The target is the N-terminal domain of a DjlA-type co-chaperone protein. Its site is mostly helical, a broad stretch of aliphatic and aromatic side chains interspersed with charged ones.

Target sequence: MFNAITALFKQLIEGEDLAGSKNDNPNLAIACLLCEVAGADHQIDQAEKKAKHHLLERLLELTESEADQLLTQAEEQVKDAASLYEFTSQLRELSRPTRFELIKAMWEVAHADGEIDPIEEAVIRKTAELLYVDHSEFIRAKLSVIGE

The binder is an 80-residue minibinder with two helices, and it starts as: QSSSSSSSASAAAAIASAIILLILLLALYKKLKKLAKEIAADDDDDDDDDEELYAFVMFLIRSVQKMAVRVLDRLERAAQ

Structure prediction before any mutation:
Amino acid sequence: MFNAITALFKQLIEGEDLAGSKNDNPNLAIACLLCEVAGADHQIDQAEKKAKHHLLERLLELTESEADQLLTQAEEQVKDAASLYEFTSQLRELSRPTRFELIKAMWEVAHADGEIDPIEEAVIRKTAELLYVDHSEFIRAKLSVIGE
Amino acid sequence: QSSSSSSSASAAAAIASAIILLILLLALYKKLKKLAKEIAADDDDDDDDDEELYAFVMFLIRSVQKMAVRVLDRLERAAQ
């Protein structure tokens, strides 16, 4: 279902432990998510494809050819509902260190442009609450990303 | 064969899926907000394509917010 999303998750979790490949498929994961989000609440197919193409060019700073290839790959993967269950079965335990690293990854994403808006912080805070990440760990994850 | 973990493993998988989706929604939200700011900061009135793009970006921001709420609800149920 979300093969590109699976790859992005592995980069977010494993890449922090290893100086492995960076940015292998982040654009594909975002394009897949865009296709899912656009289809969930907006009914349209045809005019929306043109808007998605233009959006990918602007959002990801891609050329027309790169955006076309990316959108084609994303639409194919979303259409092929591959098993998300197979990927998530590899995550058998959400240990306390793993929960901390996930919250840290959320802060890293939110801080990517140097700004964290209140909605982003609210989502991270609620996620930490639901994962039973205590307040000291929540703050420590934030400070490890923001640097202060 | 450690642990009788079939239902436990299923709950962990659901939680992991929800968290992954939330991380990706945050990334998308951040990129959409940045693009919306850039379009809004452009004073060029002759850019009709930018108006259409801005409207689509604002729609997607709302859709991302709605999906994030749904995913948080799924996470809450899975974390029970």

All structures and binding effects here are model predictions, so please don't take them for experimental findings. Each step puts substitutions into the parent, meaning the best design so far. Substitutions are always in the binder, and target residues are identified as such.

The first step is Lys31Leu/Lys66Gln, and the predicted verdict is inconsequential. In helix 1, Lys31 lies against target Ile30, Leu59 and Leu60. Leucine keeps target Leu59 and exchanges the others for Phe2, Ile5 and Phe9, apparently an even trade of nonpolar contacts. Position 66 in helix 2 has no lasting partner either way. The parent stays.

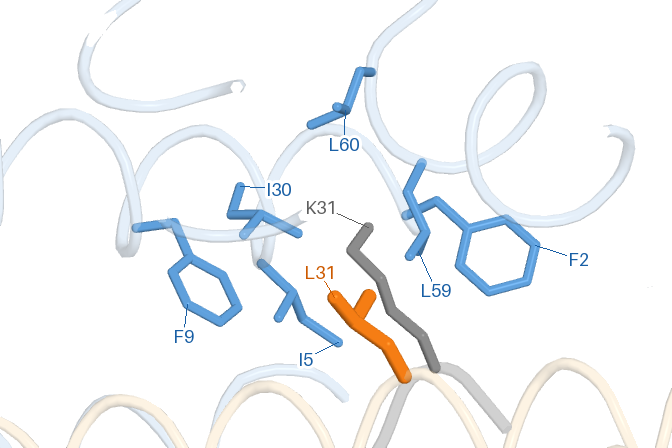
Lys31Leu, with the old side chain gray, the new one orange, and target Phe2, Ile5, Phe9, Ile30, Leu59 and Leu60 blue. Throughout, dashed lines are the polar contacts of just the one model drawn; only those that persist from model to model count as bonds in the text.

Relative to the parent, Lys31Arg/Leu35Met does not alter the modelled association. Arg31 retains only target Leu59, while Met35, a turn further along, adds target Leu55 to the Arg58 and Leu59 that leucine touched. Both substitutions are conservative, and neither is kept.

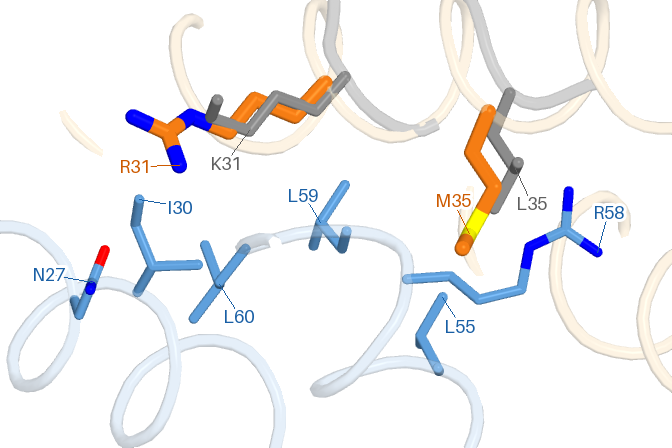
Lys31Arg/Leu35Met beside target Ile30, Leu55, Arg58, Leu59 and Leu60.

The prediction for Lys66Thr/Arg70Tyr places it below the parent. Neither original residue holds a persistent target contact, and the variant cannot be placed reliably, so contacts don't explain the drop. Removing two positive charges or putting a beta-branched threonine into helix 2 might contribute.

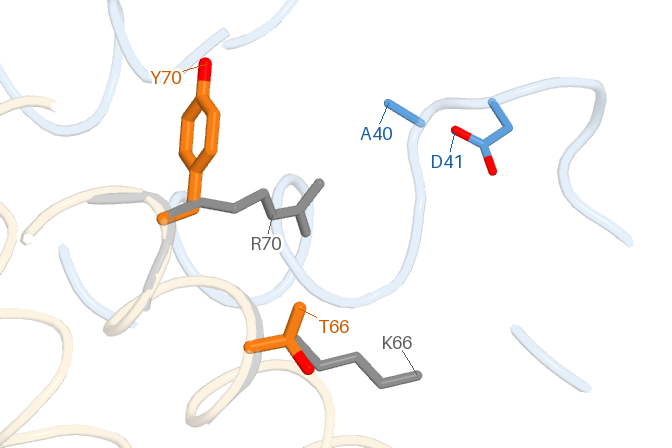
Lys66Thr/Arg70Tyr with target Ala40 and Asp41.

Once Lys31Tyr/Gln65Ile is made, the computed interaction is about as strong as in the parent, which stays. The binder shifts, and Tyr31 merely brushes target Arg58 in place of lysine's nonpolar partners. Binder Leu26 picks up target Val109 and Ile124, possibly compensating. Position 65 only grazes target Ile119, before and after.

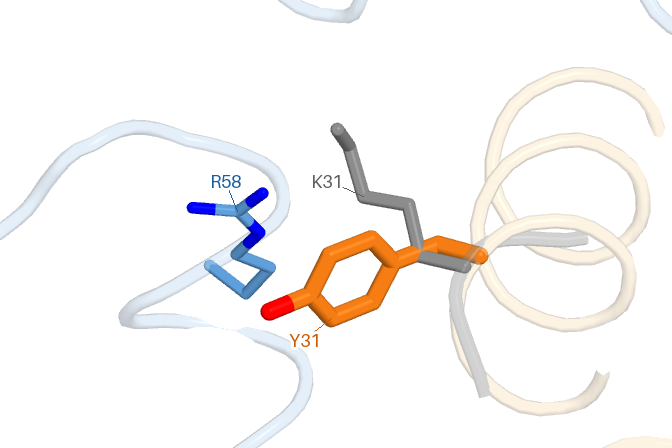
Lys31Tyr near target Arg58, with the old binder laid onto the new pose.

When it comes to Leu22Val/Leu53Glu, predicted binding gets worse. Leu22 has only marginal contacts, but Leu53 in helix 2 rests on target His54, Leu55 and Arg58. Glutamate might look attractive beside that arginine, yet it sacrifices nonpolar surface. That is a plausible cause, although the variant has no dependable pose and Leu22Val may share the blame.

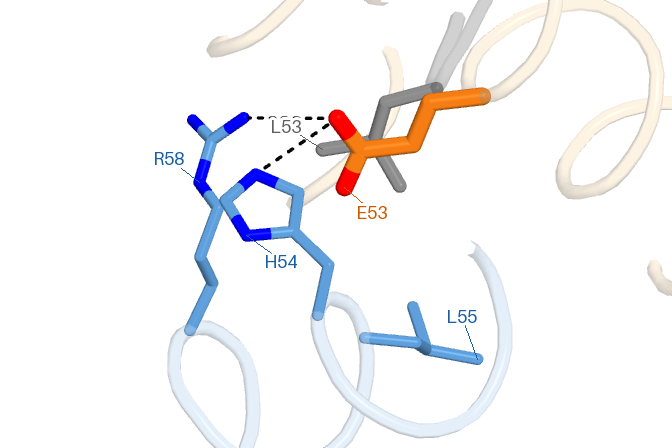
Leu53Glu with target His54, Leu55 and Arg58.

The Ala16Tyr/Glu76Arg variant is predicted to outperform the parent. In helix 1, Ala16 touches target Leu91, whereas the much longer tyrosine reaches target Leu102. Position 76 stays against target Leu130 despite the charge reversal. The ring may bury more hydrophobic surface, but the two effects can't be separated. Both substitutions go into the new parent.

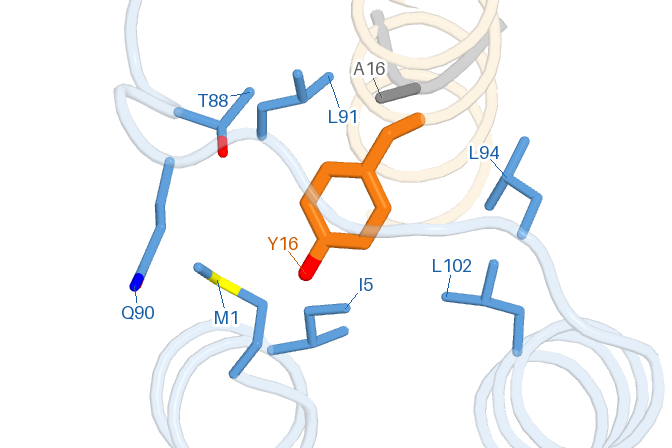
Ala16Tyr among target Thr88, Leu91, Leu94 and Leu102.

For Ala12Met/Leu72Asn, the computed verdict is strongly detrimental. Ala12 skims target Arg92, and methionine finds no stable partner. Leu72 leans on target Lys126, probably using the lysine's hydrocarbon stem, which polar asparagine hardly reaches. Binder Tyr16 and Ile19 also leave target Leu102 for other partners, so the disturbance seems to spread.

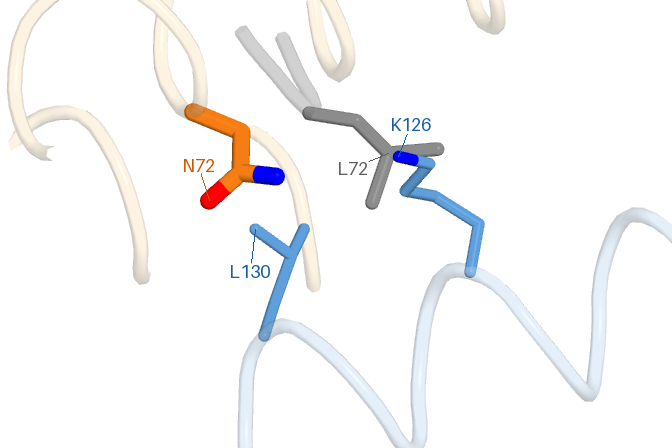
Leu72Asn by target Lys126 and Leu130, with the old binder laid onto the new pose.

Compared with the parent, Leu32Phe/Phe56Asn greatly weakens the predicted association. Phe56 in helix 2 spreads across target Glu48, Ala51, Lys52 and Leu55, and binder Leu32 meets that same Leu55. Asparagine cannot replace the ring's surface, and a ring at 32 may crowd its neighbors. Both ideas are inferences, since the variant's placement is uncertain.

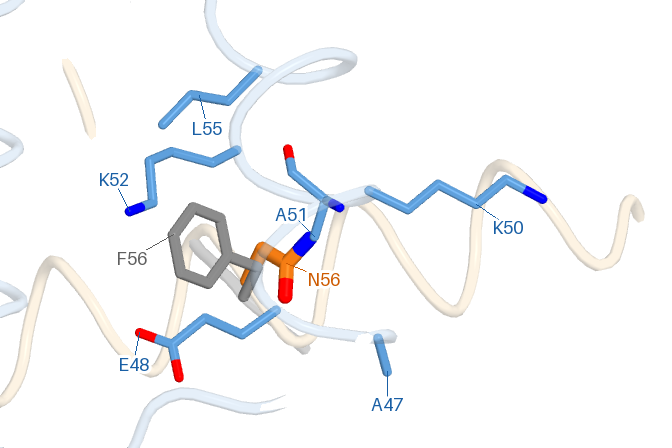
Phe56Asn with target Glu48, Ala51, Lys52 and Leu55, the variant laid onto the parent's pose.

Modelling puts Ile20Val/Leu26Lys far below the parent. Ile20 touches target Thr88, and Leu26 sits against target Met106 and Glu120. No trustworthy pose emerges for the variant. Valine trims one contact, while lysine probably has to bury its charge, a cost the nearby glutamate may not repay.

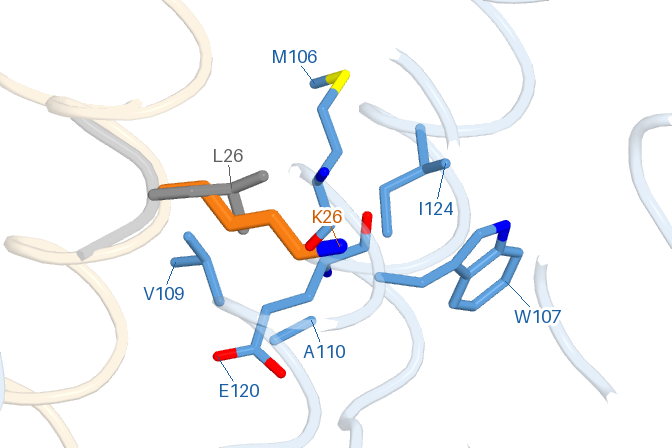
Leu26Lys with target Met106, Val109, Glu120 and Ile124, the variant laid onto the parent's pose.

With Leu24Arg/Lys31Met in place, the predicted interaction is strengthened. Position 24 moves from target Leu8 and Leu12 to Phe9 and Phe87, aromatic rings that can suit arginine's long, flat-tipped side chain. Flexible Met31 keeps target Ile30 and Leu59 and adds Phe2 and Ile5, while binder Lys34 gains target Met1 and Phe2. Leucine at 31 also reached target Phe2 and Ile5 without a benefit, so those contacts alone are an incomplete explanation. The pair is carried forward.

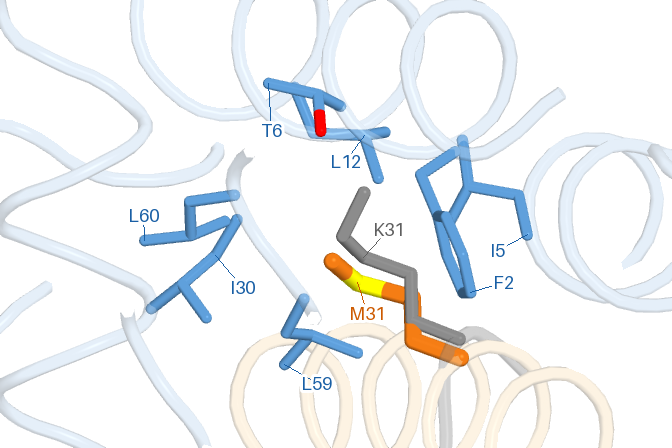
Lys31Met among target Phe2, Ile5, Ile30 and Leu59.

As for Asp49Glu/Val57Leu, expected binding stays where it was. Position 49 swaps a salt bridge with target Lys50 for packing against target His54. Leu57 firms up valine's faint contact with target Leu55, but binder Met31 loses target Phe2. Gains and losses seem to cancel, and the parent is unchanged.

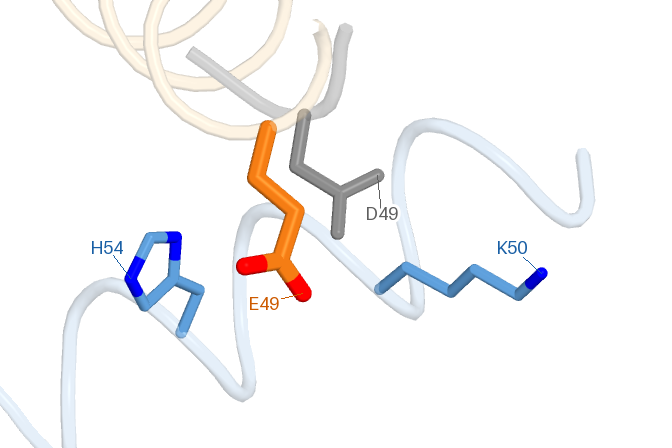
Asp49Glu beside target Lys50 and His54.

The Ile20Arg/Ile39Asp variant's modelled binding falls far short of the parent's. Arg20 leaves isoleucine's partner, target Thr88, for a hydrogen bond to the backbone of target Leu12 and a salt bridge with target Glu16. Asp39 pairs with target Arg58, which isoleucine only grazed. However, binder Asp50 loses its own bridge to that arginine, and Met31 loses target Phe2 and Ile30. New ion pairs must pay for shedding water, and these apparently don't cover what they displace.

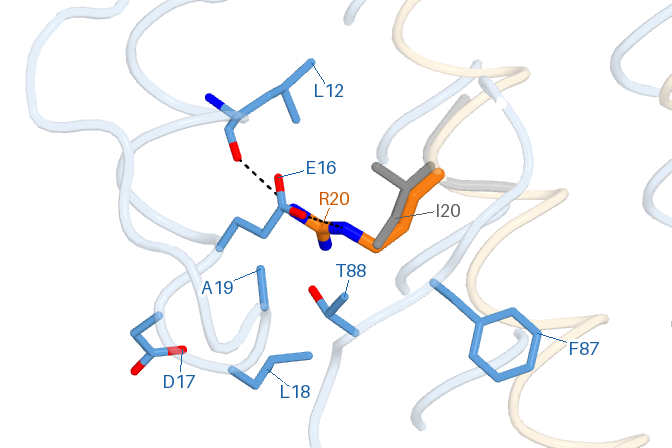
Ile20Arg with target Leu12, Glu16, Phe87 and Thr88.

On Ser17Val/Phe56Gln, the predicted verdict is severely detrimental. Valine stays beside target Tyr85 and Thr88 but cannot make serine's hydrogen bond to the latter. Gln56 gives up the ring's broad packing for a hydrogen bond to target His54. The binder shifts, and its Leu21 comes off target Leu84 and Tyr85. Both polar replacements of Phe56 thus accompany large losses, which suggests the ring matters, though neither is tested alone.

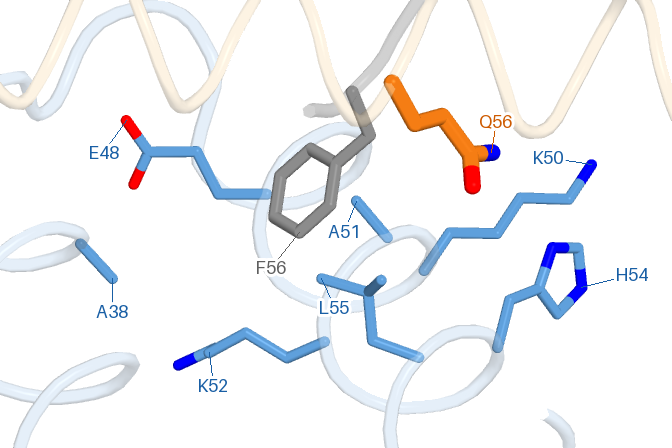
Phe56Gln among target Glu48, Ala51, Lys52, His54 and Leu55.

Relative to the parent, Arg24Met/Leu53Gln weakens the computed association. Met24 keeps target Phe9 but loses Phe87. Gln53 only skims target His54 and Leu55, where leucine sat firmly. Nearby, binder Phe56 loses target Leu55 and binder Asp50 loses its bridge to target Arg58. This echoes the step containing Leu53Glu, although either substitution could be responsible.

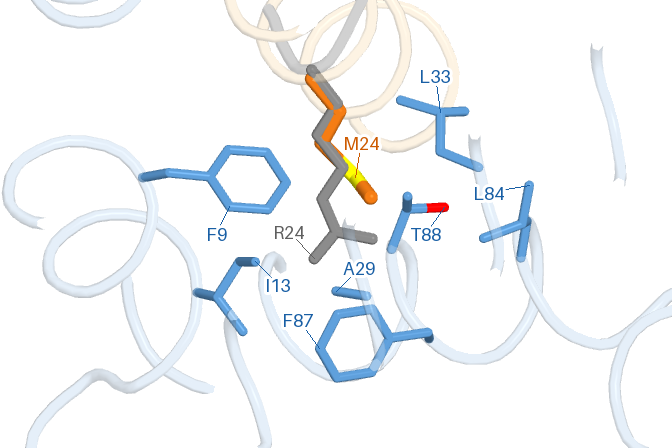
Arg24Met near target Phe9, Ile13, Leu33 and Phe87.

The prediction for Ser6Trp/Val57Thr places it above the parent. Ser6, in the binder's N-terminal loop, has no regular partner, while tryptophan settles against target Leu94, Leu131 and Tyr132, a patch well suited to a large ring. Position 57 remains in glancing contact with target Leu55. Tryptophan is the likelier contributor, though it isn't isolated, and both are kept.

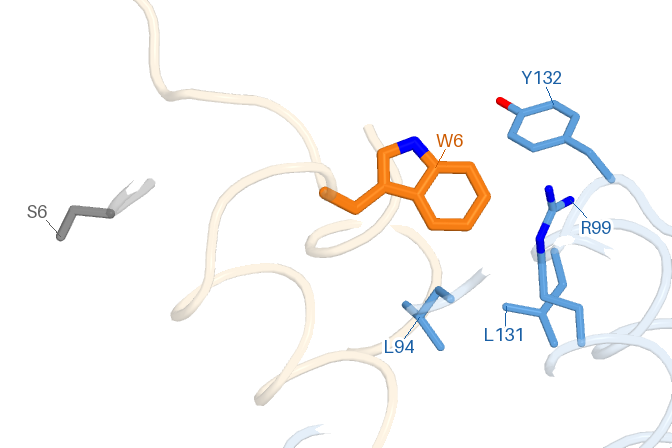
Ser6Trp with target Leu94, Arg99, Leu131 and Tyr132, the old binder laid onto the new pose.

Once Lys33Arg/Phe59Glu is made, the modelled interaction is preserved. Arginine maintains lysine's salt bridge to target Asp117. Phe59 scarcely reaches target Ala38 and glutamate holds no contact, so there was probably little to lose. The parent stays.

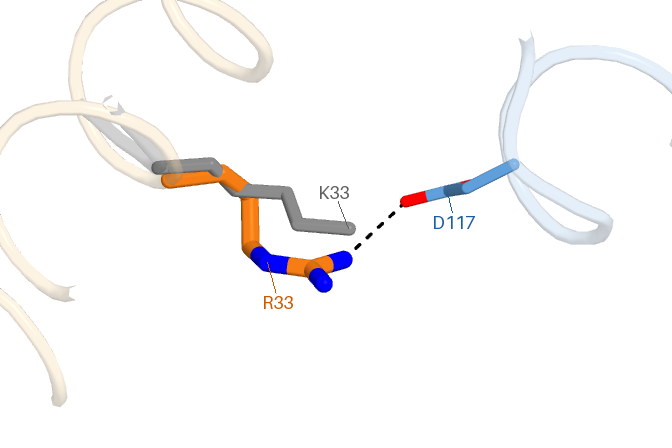
Lys33Arg beside target Asp117.

The best design overall is therefore Ser6Trp/Ala16Tyr/Leu24Arg/Lys31Met/Val57Thr/Glu76Arg. It is predicted to bind far better than the start, and its interface is modelled with confidence.

Final sequence: QSSSSWSSASAAAAIYSAIILLIRLLALYKMLKKLAKEIAADDDDDDDDDEELYAFTMFLIRSVQKMAVRVLDRLRRAAQ

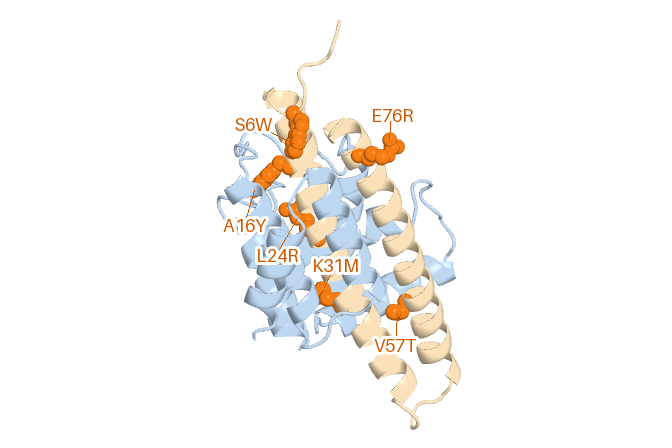
The whole final complex, with the target pale blue, the binder pale orange and the side chains that differ from the start as orange spheres.

So what does this target want? The predictions favor a long, largely hydrophobic helix 1, with Ile19 on target Leu102 and Leu131, and Ile23 and Leu26 on target Met106. They also favor large side chains that extend this surface: Trp6 on target Leu94, Leu131 and Tyr132, Tyr16 on target Leu102, and Arg24 on target Phe9 and Phe87. Each of those three arrived with a second substitution, so individual credit is tentative. Methionine fits at 31, though that position looks tolerant.

Charge seems most useful where it has an established partner. Binder Lys30, Lys33 and Lys37 meet the target's acidic Asp113, Glu115, Asp117 and Glu120, with arginine apparently acceptable at 33. Binder Tyr29 hydrogen-bonds to target Asp117, and binder Asp50 pairs with target Arg58. On helix 2, the predictions favor nonpolar Leu53 and Phe56 around target Leu55, and Leu72 against target Lys126.

The main thing to avoid is making binder positions 20, 26, 53, 56 or 72 polar or charged. Every variant that does so is predicted to bind worse, even when it gains a hydrogen bond or salt bridge.